Biochemist: The target is an IPExxxVDY family protein from Flavobacterium.

Target sequence: MIIGNKENFAIEFEKLNSNPEMGYGKLWLQNNFFGTKEDLIYLNGYLLSLLDEILNAKIITLNIEDKNPIELFNFLKYFGRNYLILGSTFTDDFEAYCYKSNEKIFLIWKLREVEMIFDELKNYDREIQFCNANYIEIKIVKEDFINQLNKA

Starting minibinder: SDEDDEELYEELVEEVEEIVEEYKRKGGPEHVEYAERMLDVVRDGKGMFRGVSEVMNAYLRKFKGSPAVPEFKEFYRKVLEAIVNYERRRRQ

Predicted complex (target, then binder):
């Protein structure tokens, strides 16, 4: 099931038939996916926690307009936990940072330098991914996801 | 109440101990080591979801391609389900 629009912001997820509180999921921003649908997770805790991290991203007030994605990634990394997305197990193969600016959420990430254990990540682009979405759209998608989790 | 939460956690630990003991009847010693790591995570009681998944990922990195992997994944599914059920009951 997909909630939202992959071109903007979406949640792609599947409930485990034997226990619908468990399943698989990942995020989509601007047709790029973040996380993996091959890791069995607690949908309610793991995906919602990630969405809350993203929606609570710190506002960046420093001038970053002159930075290319590599420079921006290293800049945000320099501030340690300020912009870090901890995520959960289904995002552990990614190093990711997030900030809010002008009513948009910006997410920047790359695969970690480790051997990939999930098939969909083996051919994943190792270049830095830099995406954004409207804050309001992320909130709407989160609310729709919560409604889907509550369906019998 | 705090007493109800502690009782639920003790039940979780006992359940996971049983899941680990059942797995140990089938698993070789090098695979059993990772099952015991998951039990240690649950007995610590802090960050259980992240902790068991980190052990699962470490297991997969070491034993990728082993015919033992499907059985260990089934063991992991049971442990994760126990933690999920504990969290659901605790929040009610």
């Amino acid at each position: 099931m997909i909630i939202g629009n992959k071109e903007n912001f979406a949640i792609e997820f599947e409930k485990l038939n034997s226990n619908p509180e468990m399943g698989y999921g990942k995020l989509w921003l601007q047709n790029n996916f973040f996380g993996t649908k091959e890791d069995l997770i607690y949908l309610n805790g793991y995906l919602l926690s990630l969405l809350d991290e993203i929606l609570n991203a710190k506002i960046i007030t420093l001038n970053i307009e002159d930075k290319n994605p590599i420079e921006l990634f290293n800049f945000l990394k320099y501030f340690g936990r300020n912009y870090l997305i901890l995520g959960s197990t289904f995002t552990d193969d990614f190093e990711a940072y997030c900030y809010k600016s002008n009513e948009k959420i910006f997410l920047i990430w790359k695969l970690r330098e480790v051997e990939m254990i999930f098939d969909e990540l083996k051919n994943y682009d190792r270049e830095i991914q830099f995406c954004n979405a409207n804050y309001i759209e992320i909130k709407i998608v989160k609310e729709d996801f919560i409604n889907q989790l509550n369906k019998a | 109440s705090d007493e109800d939460d502690e009782e639920l956690y003790e039940e979780l630990v006992e359940e996971v101990e049983e899941i680990v003991e059942e797995y140990k009847r089938k698993g070789g010693p090098e695979h059993v080591e990772y099952a015991e790591r998951m039990l240690d995570v649950v007995r610590d009681g802090k960050g259980m979801f992240r902790g068991v998944s980190e052990v699962m990922n470490a297991y997969l990195r070491k034993f990728k391609g082993s015919p033992a992997v499907p059985e260990f994944k089934e063991f992991y599914r049971k442990v994760l389900e126990a933690i999920v059920n504990y969290e659901r009951r605790r929040r009610q």

Structural biologist: All the structures and outcomes here are computed predictions, untested by experiment.

Biochemist: In the first round, which way does affinity move with the binder mutation R77F?

Structural biologist: Sharply downward, by prediction. R77, on binder helix 4, rests against target L40, but with phenylalanine there is no reliable bound arrangement. A rigid ring may fit poorly where a flexible chain lay. The starting design remains our template, the best design so far.

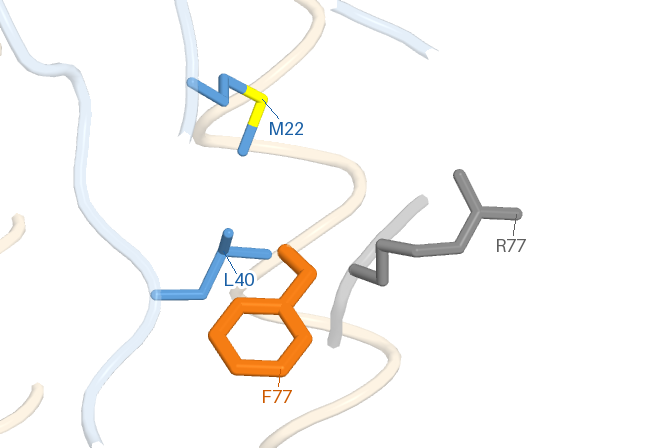
R77F beside target M22 and L40, with the old side chain gray, the new one orange and target residues blue. The close-ups each come from a single predicted structure, whose polar contacts are dashed; a bond that most other predictions lack is treated as absent in the text.

Biochemist: Should S53E/R88E bind worse than the template?

Structural biologist: Yes, it is predicted to bind far worse. Binder S53, on helix 3, hydrogen-bonds to target T89, while R88, on helix 4, forms a salt bridge with target E21. The variant cannot be placed with confidence. Acidic target residues may repel the new glutamates, though neither mutation can be blamed alone.

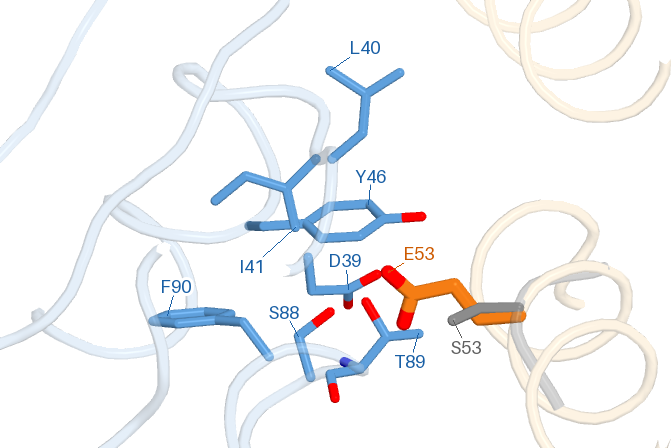
S53E, overlaid on the template's pose, near target D39, Y46 and T89.

Biochemist: F49R/E81D would impair recognition of the target. True?

Structural biologist: True, predicted recognition suffers badly. Binder F49, on helix 3, lies against target Y42 and Y46, with a backbone hydrogen bond to the latter. Binder E81, on helix 4, hydrogen-bonds to target N19 and touches M22. No dependable complex emerges, perhaps through lost aromatic packing, shorter reach at 81, or both.

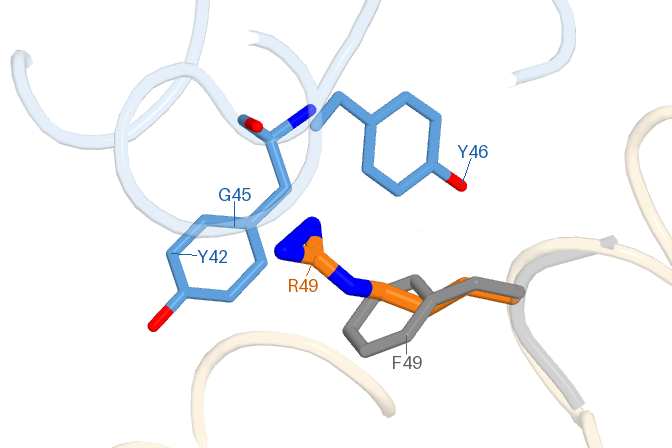
F49R, superimposed on the template's pose, with target Y42, G45 and Y46.

Biochemist: Is L80F bad news for binding?

Structural biologist: Yes, modelled binding suffers. L80, on binder helix 4, nestles against a hydrophobic patch of target M22, L40 and I41. With phenylalanine, the binder's placement becomes uncertain, which suggests that shape matters here as well as hydrophobicity.

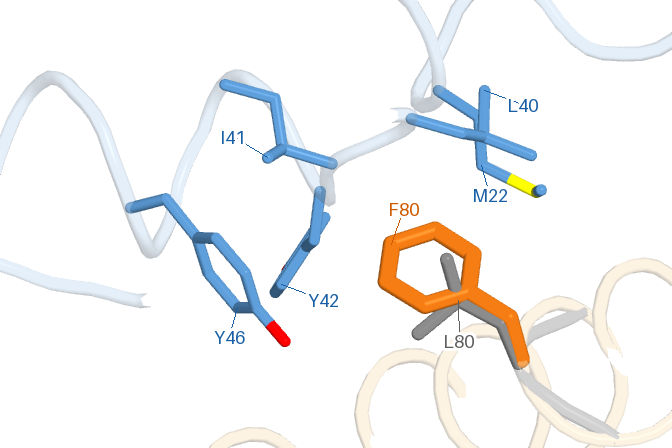
L80F, laid onto the template's pose, among target M22, L40 and I41.

Biochemist: What is the expected effect of E81D by itself?

Structural biologist: It is expected to diminish binding, so the template stands. Aspartate keeps the charge but is one carbon shorter, and may not reach target N19 and M22 as glutamate does. That is an inference, since the variant has no trustworthy pose.

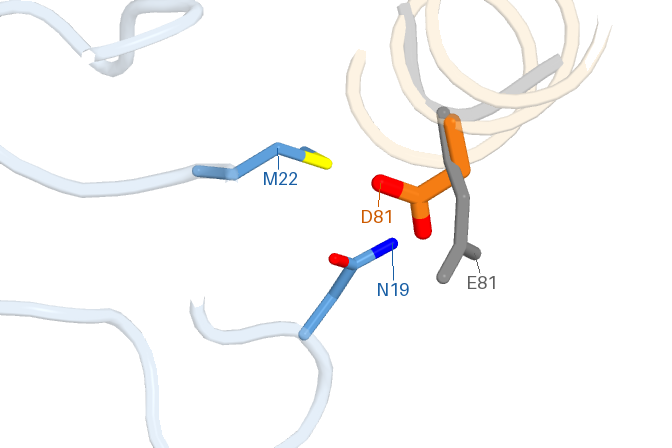
E81D, overlaid on the template's pose, with target N19 and M22.

Biochemist: Where does affinity go with R50T/R77V?

Structural biologist: Downward, in the prediction. Binder R50, on helix 3, hydrogen-bonds to the backbone of target L86 and G87 and pairs with D92, while binder R77 leans on target L40. The variant finds no convincing position. Short, branched side chains probably cannot span those distances, but the two effects are not separated.

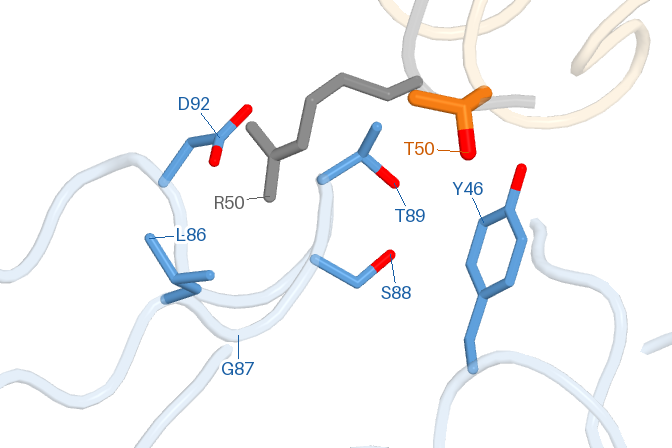
R50T near target L86, G87, T89 and D92.

Biochemist: Should the N57R variant bind worse than the template?

Structural biologist: No, it is predicted to bind far better. On binder helix 3, N57 only touches target I117. Arginine keeps that contact, forms salt bridges with target D39, D92 and D93, and lies against D92 and F118. A long, positive side chain seems well suited to this acidic cluster.

Elsewhere, binder R77 gains contact with target L16, and binder V84 with target E21. Binder R50 loses its hydrogen bond to target G87, and binder R61 its bridge to target D93. This becomes the template.

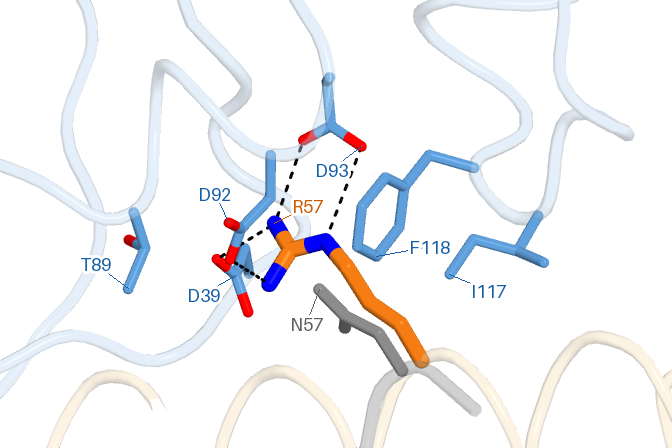
N57R among target D39, D92, D93, I117 and F118.

Biochemist: Is it true that R91L would impair recognition?

Structural biologist: No, predicted recognition stays about level. R91, on binder helix 4, only grazes target Y42, and leucine makes no lasting contact, so little seems to be at stake. The template keeps arginine.

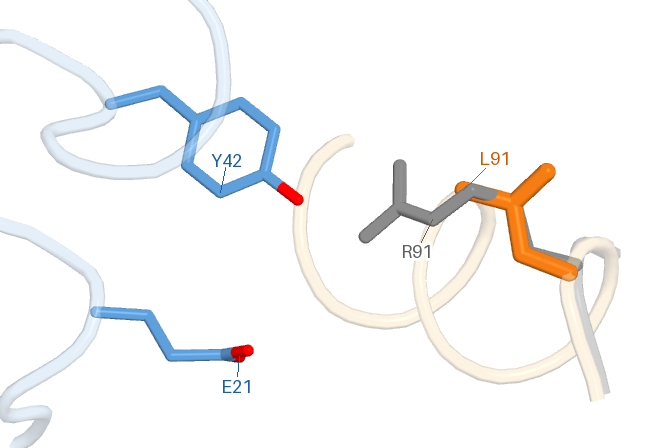
R91L with target E21 and Y42.

Biochemist: Does R77E/R88Y spell trouble?

Structural biologist: Yes, computed binding weakens, and neither is kept. Binder E77 still touches target L16 and L40, but Y88 gives up arginine's packing and salt bridge with target E21. Binder R57 also loses target D92, although binder R50 gains contacts with target G87 and S88. The lost charge pairs may explain the decline, but neither mutation is isolated.

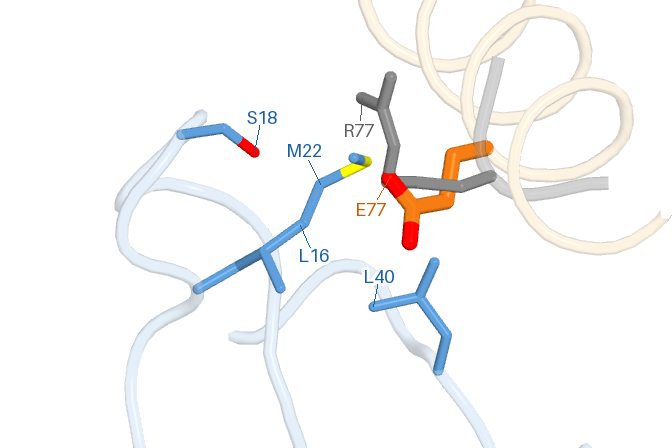
R77E near target L16, S18, M22 and L40.

Biochemist: What should I expect from S53V/R77Y?

Structural biologist: Much weaker predicted binding. In this template, binder S53 hydrogen-bonds to target D92, and binder R77 lies along target L16 and L40. The variant has no reliable docking. Valine removes the hydroxyl, and tyrosine brings a ring to a position where phenylalanine fares poorly, so either could contribute.

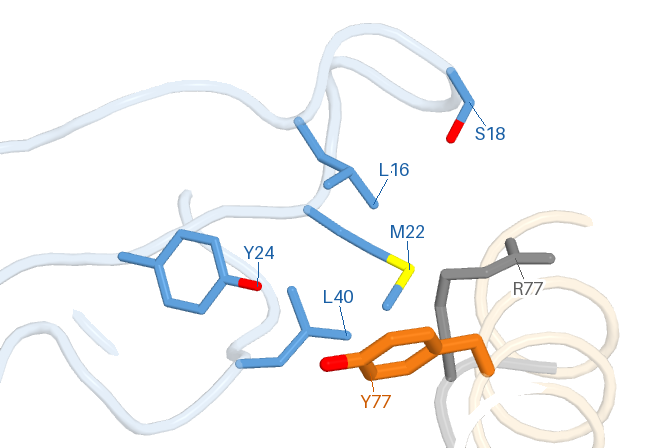
R77Y beside target L16, M22, Y24 and L40.

Biochemist: Which direction does affinity take with M56Y/E87A?

Structural biologist: Upward, as modelled, and both join the template. Neither binder M56, on helix 3, nor E87, on helix 4, holds a steady target contact. Afterwards, Y56 just brushes target D39, A87 still has no partner, and binder R57 loses its packing and bridge with target D92. The contacts don't explain the gain, and neither mutation can take the credit alone.

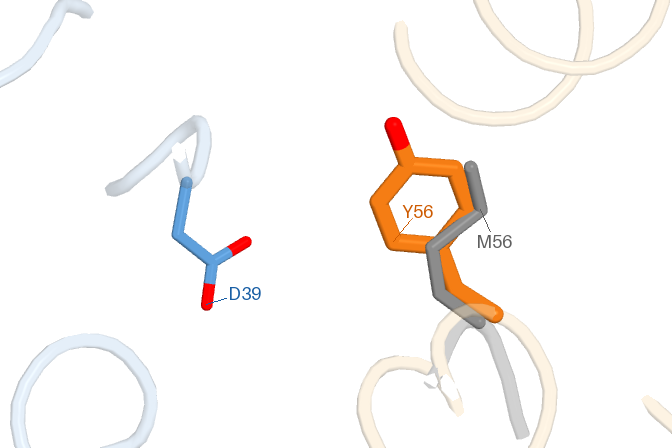
M56Y next to target D39.

Biochemist: Would S53H bind worse than that template?

Structural biologist: No, it is expected to bind better, and it is carried forward. Binder S53 now merely touches target T89. Histidine hydrogen-bonds to target D39 and T89 and packs against both, as well as Y46. Its polar ring plausibly fills space that serine leaves empty.

Binder F49 regains its backbone hydrogen bond to target Y46, binder E54 meets target T89, and binder Y76 hydrogen-bonds to the backbone of target L40. In exchange, binder R50 loses its bridge to target D92, and binder R57 its contacts with target T89 and F118.

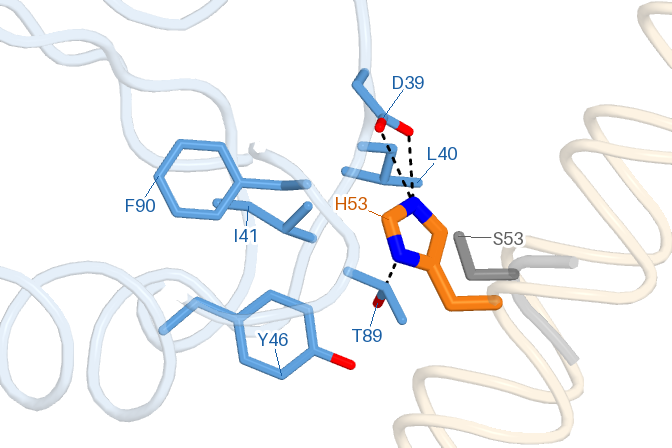
S53H among target D39, Y46 and T89.

Biochemist: Y76I would impair recognition. True or false?

Structural biologist: True, and the predicted loss is large. Y76, on binder helix 4, both rests on target L40 and hydrogen-bonds to its backbone. Isoleucine, shorter and without a hydroxyl, does neither. Binder F49 and H53 also lose contacts, while R50 and R57 recover some. Tyrosine may help seat the whole binder, and it stays.

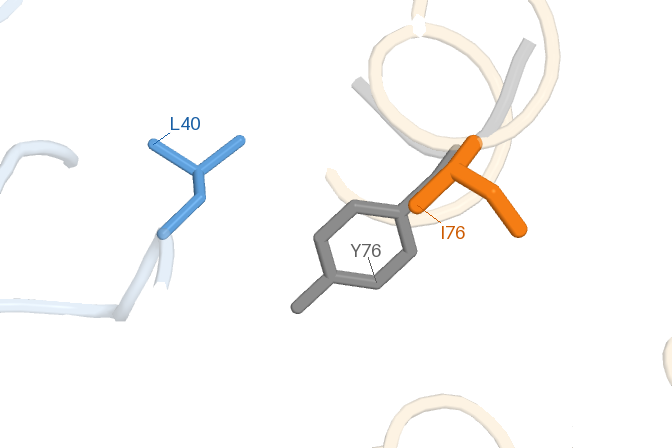
Y76I beside target L40.

Biochemist: Is L80V bad news?

Structural biologist: Yes, predicted binding falls. Leucine reaches target M22, L40 and I41, whereas valine reaches only M22. Binder E81 and V84 lose target M22, and binder H53 stops packing against target D39. New contacts from binder K73 and Y76 apparently don't compensate. With phenylalanine also worse, leucine seems the best fit of the three, and it remains.

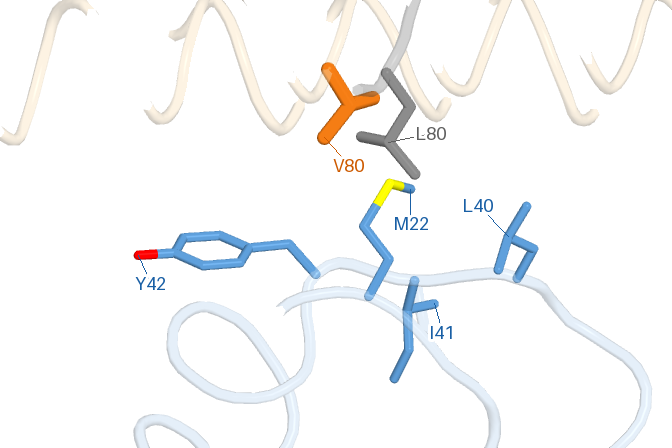
L80V with target M22, L40, I41 and Y42.

Biochemist: Briefly, what is the expected effect of E18R?

Structural biologist: Essentially none is expected. Position 18 is on binder helix 1, and neither side chain engages the target, which probably explains why reversing the charge matters so little. The template is unchanged.

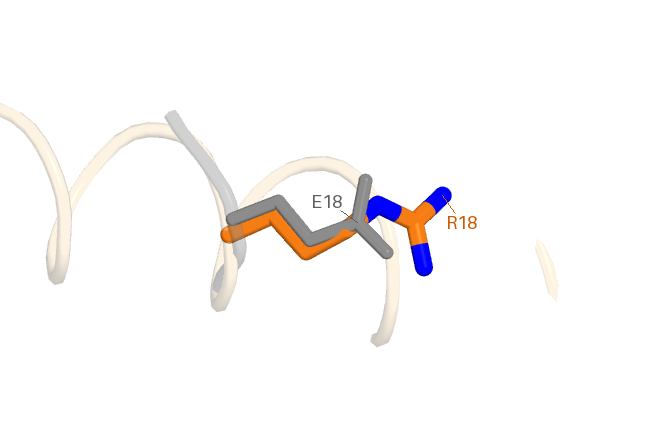
E18R on the binder, with no target residue near enough to draw.

Biochemist: Which design comes out best overall?

Structural biologist: The one carrying S53H/M56Y/N57R/E87A. It is predicted to bind far better than the start, with a confidently modelled interface.

Its sequence: SDEDDEELYEELVEEVEEIVEEYKRKGGPEHVEYAERMLDVVRDGKGMFRGVHEVYRAYLRKFKGSPAVPEFKEFYRKVLEAIVNYARRRRQ

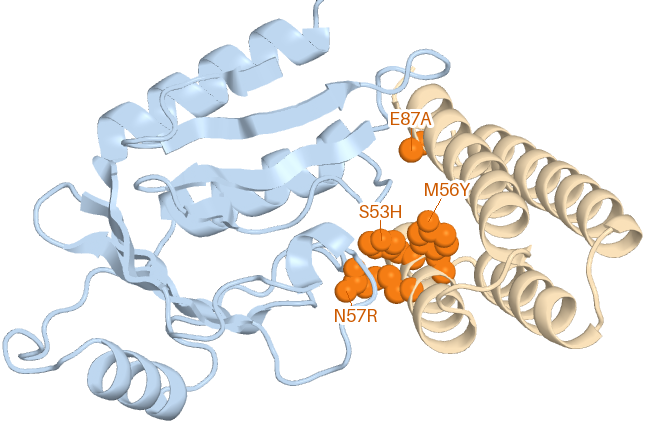
The whole final complex, with the target pale blue, the binder pale orange and side chains that differ from the start as orange spheres.

Biochemist: So what does this target want from a binder?

Structural biologist: The predictions favor two helices laid against a site made mostly of target loops. On binder helix 3, they favor arginine at 57, pairing with target D39 and D93, and histidine at 53, which both packs and hydrogen-bonds at target D39 and T89. Aromatic F49 meets target Y42 and Y46, though it is never mutated alone. Binder L60 and R61 cover target I117, and binder K64 pairs with target E115, but those positions are untested.

On helix 4, they favor tyrosine at 76 for the backbone of target L40, arginine at 77 along target L16 and L40, leucine at 80 in the hydrophobic patch, and glutamate at 81, long enough to reach target N19. Arginine at 88 pairs with target E21 and looks worth keeping, although the evidence comes from double mutations.

The predictions argue against aromatic rings at 77, a bulkier or smaller residue at 80, and shorter side chains at 76 or 81. Less certainly, they also disfavor glutamate or valine at 53, and negative charge facing the target's acidic residues.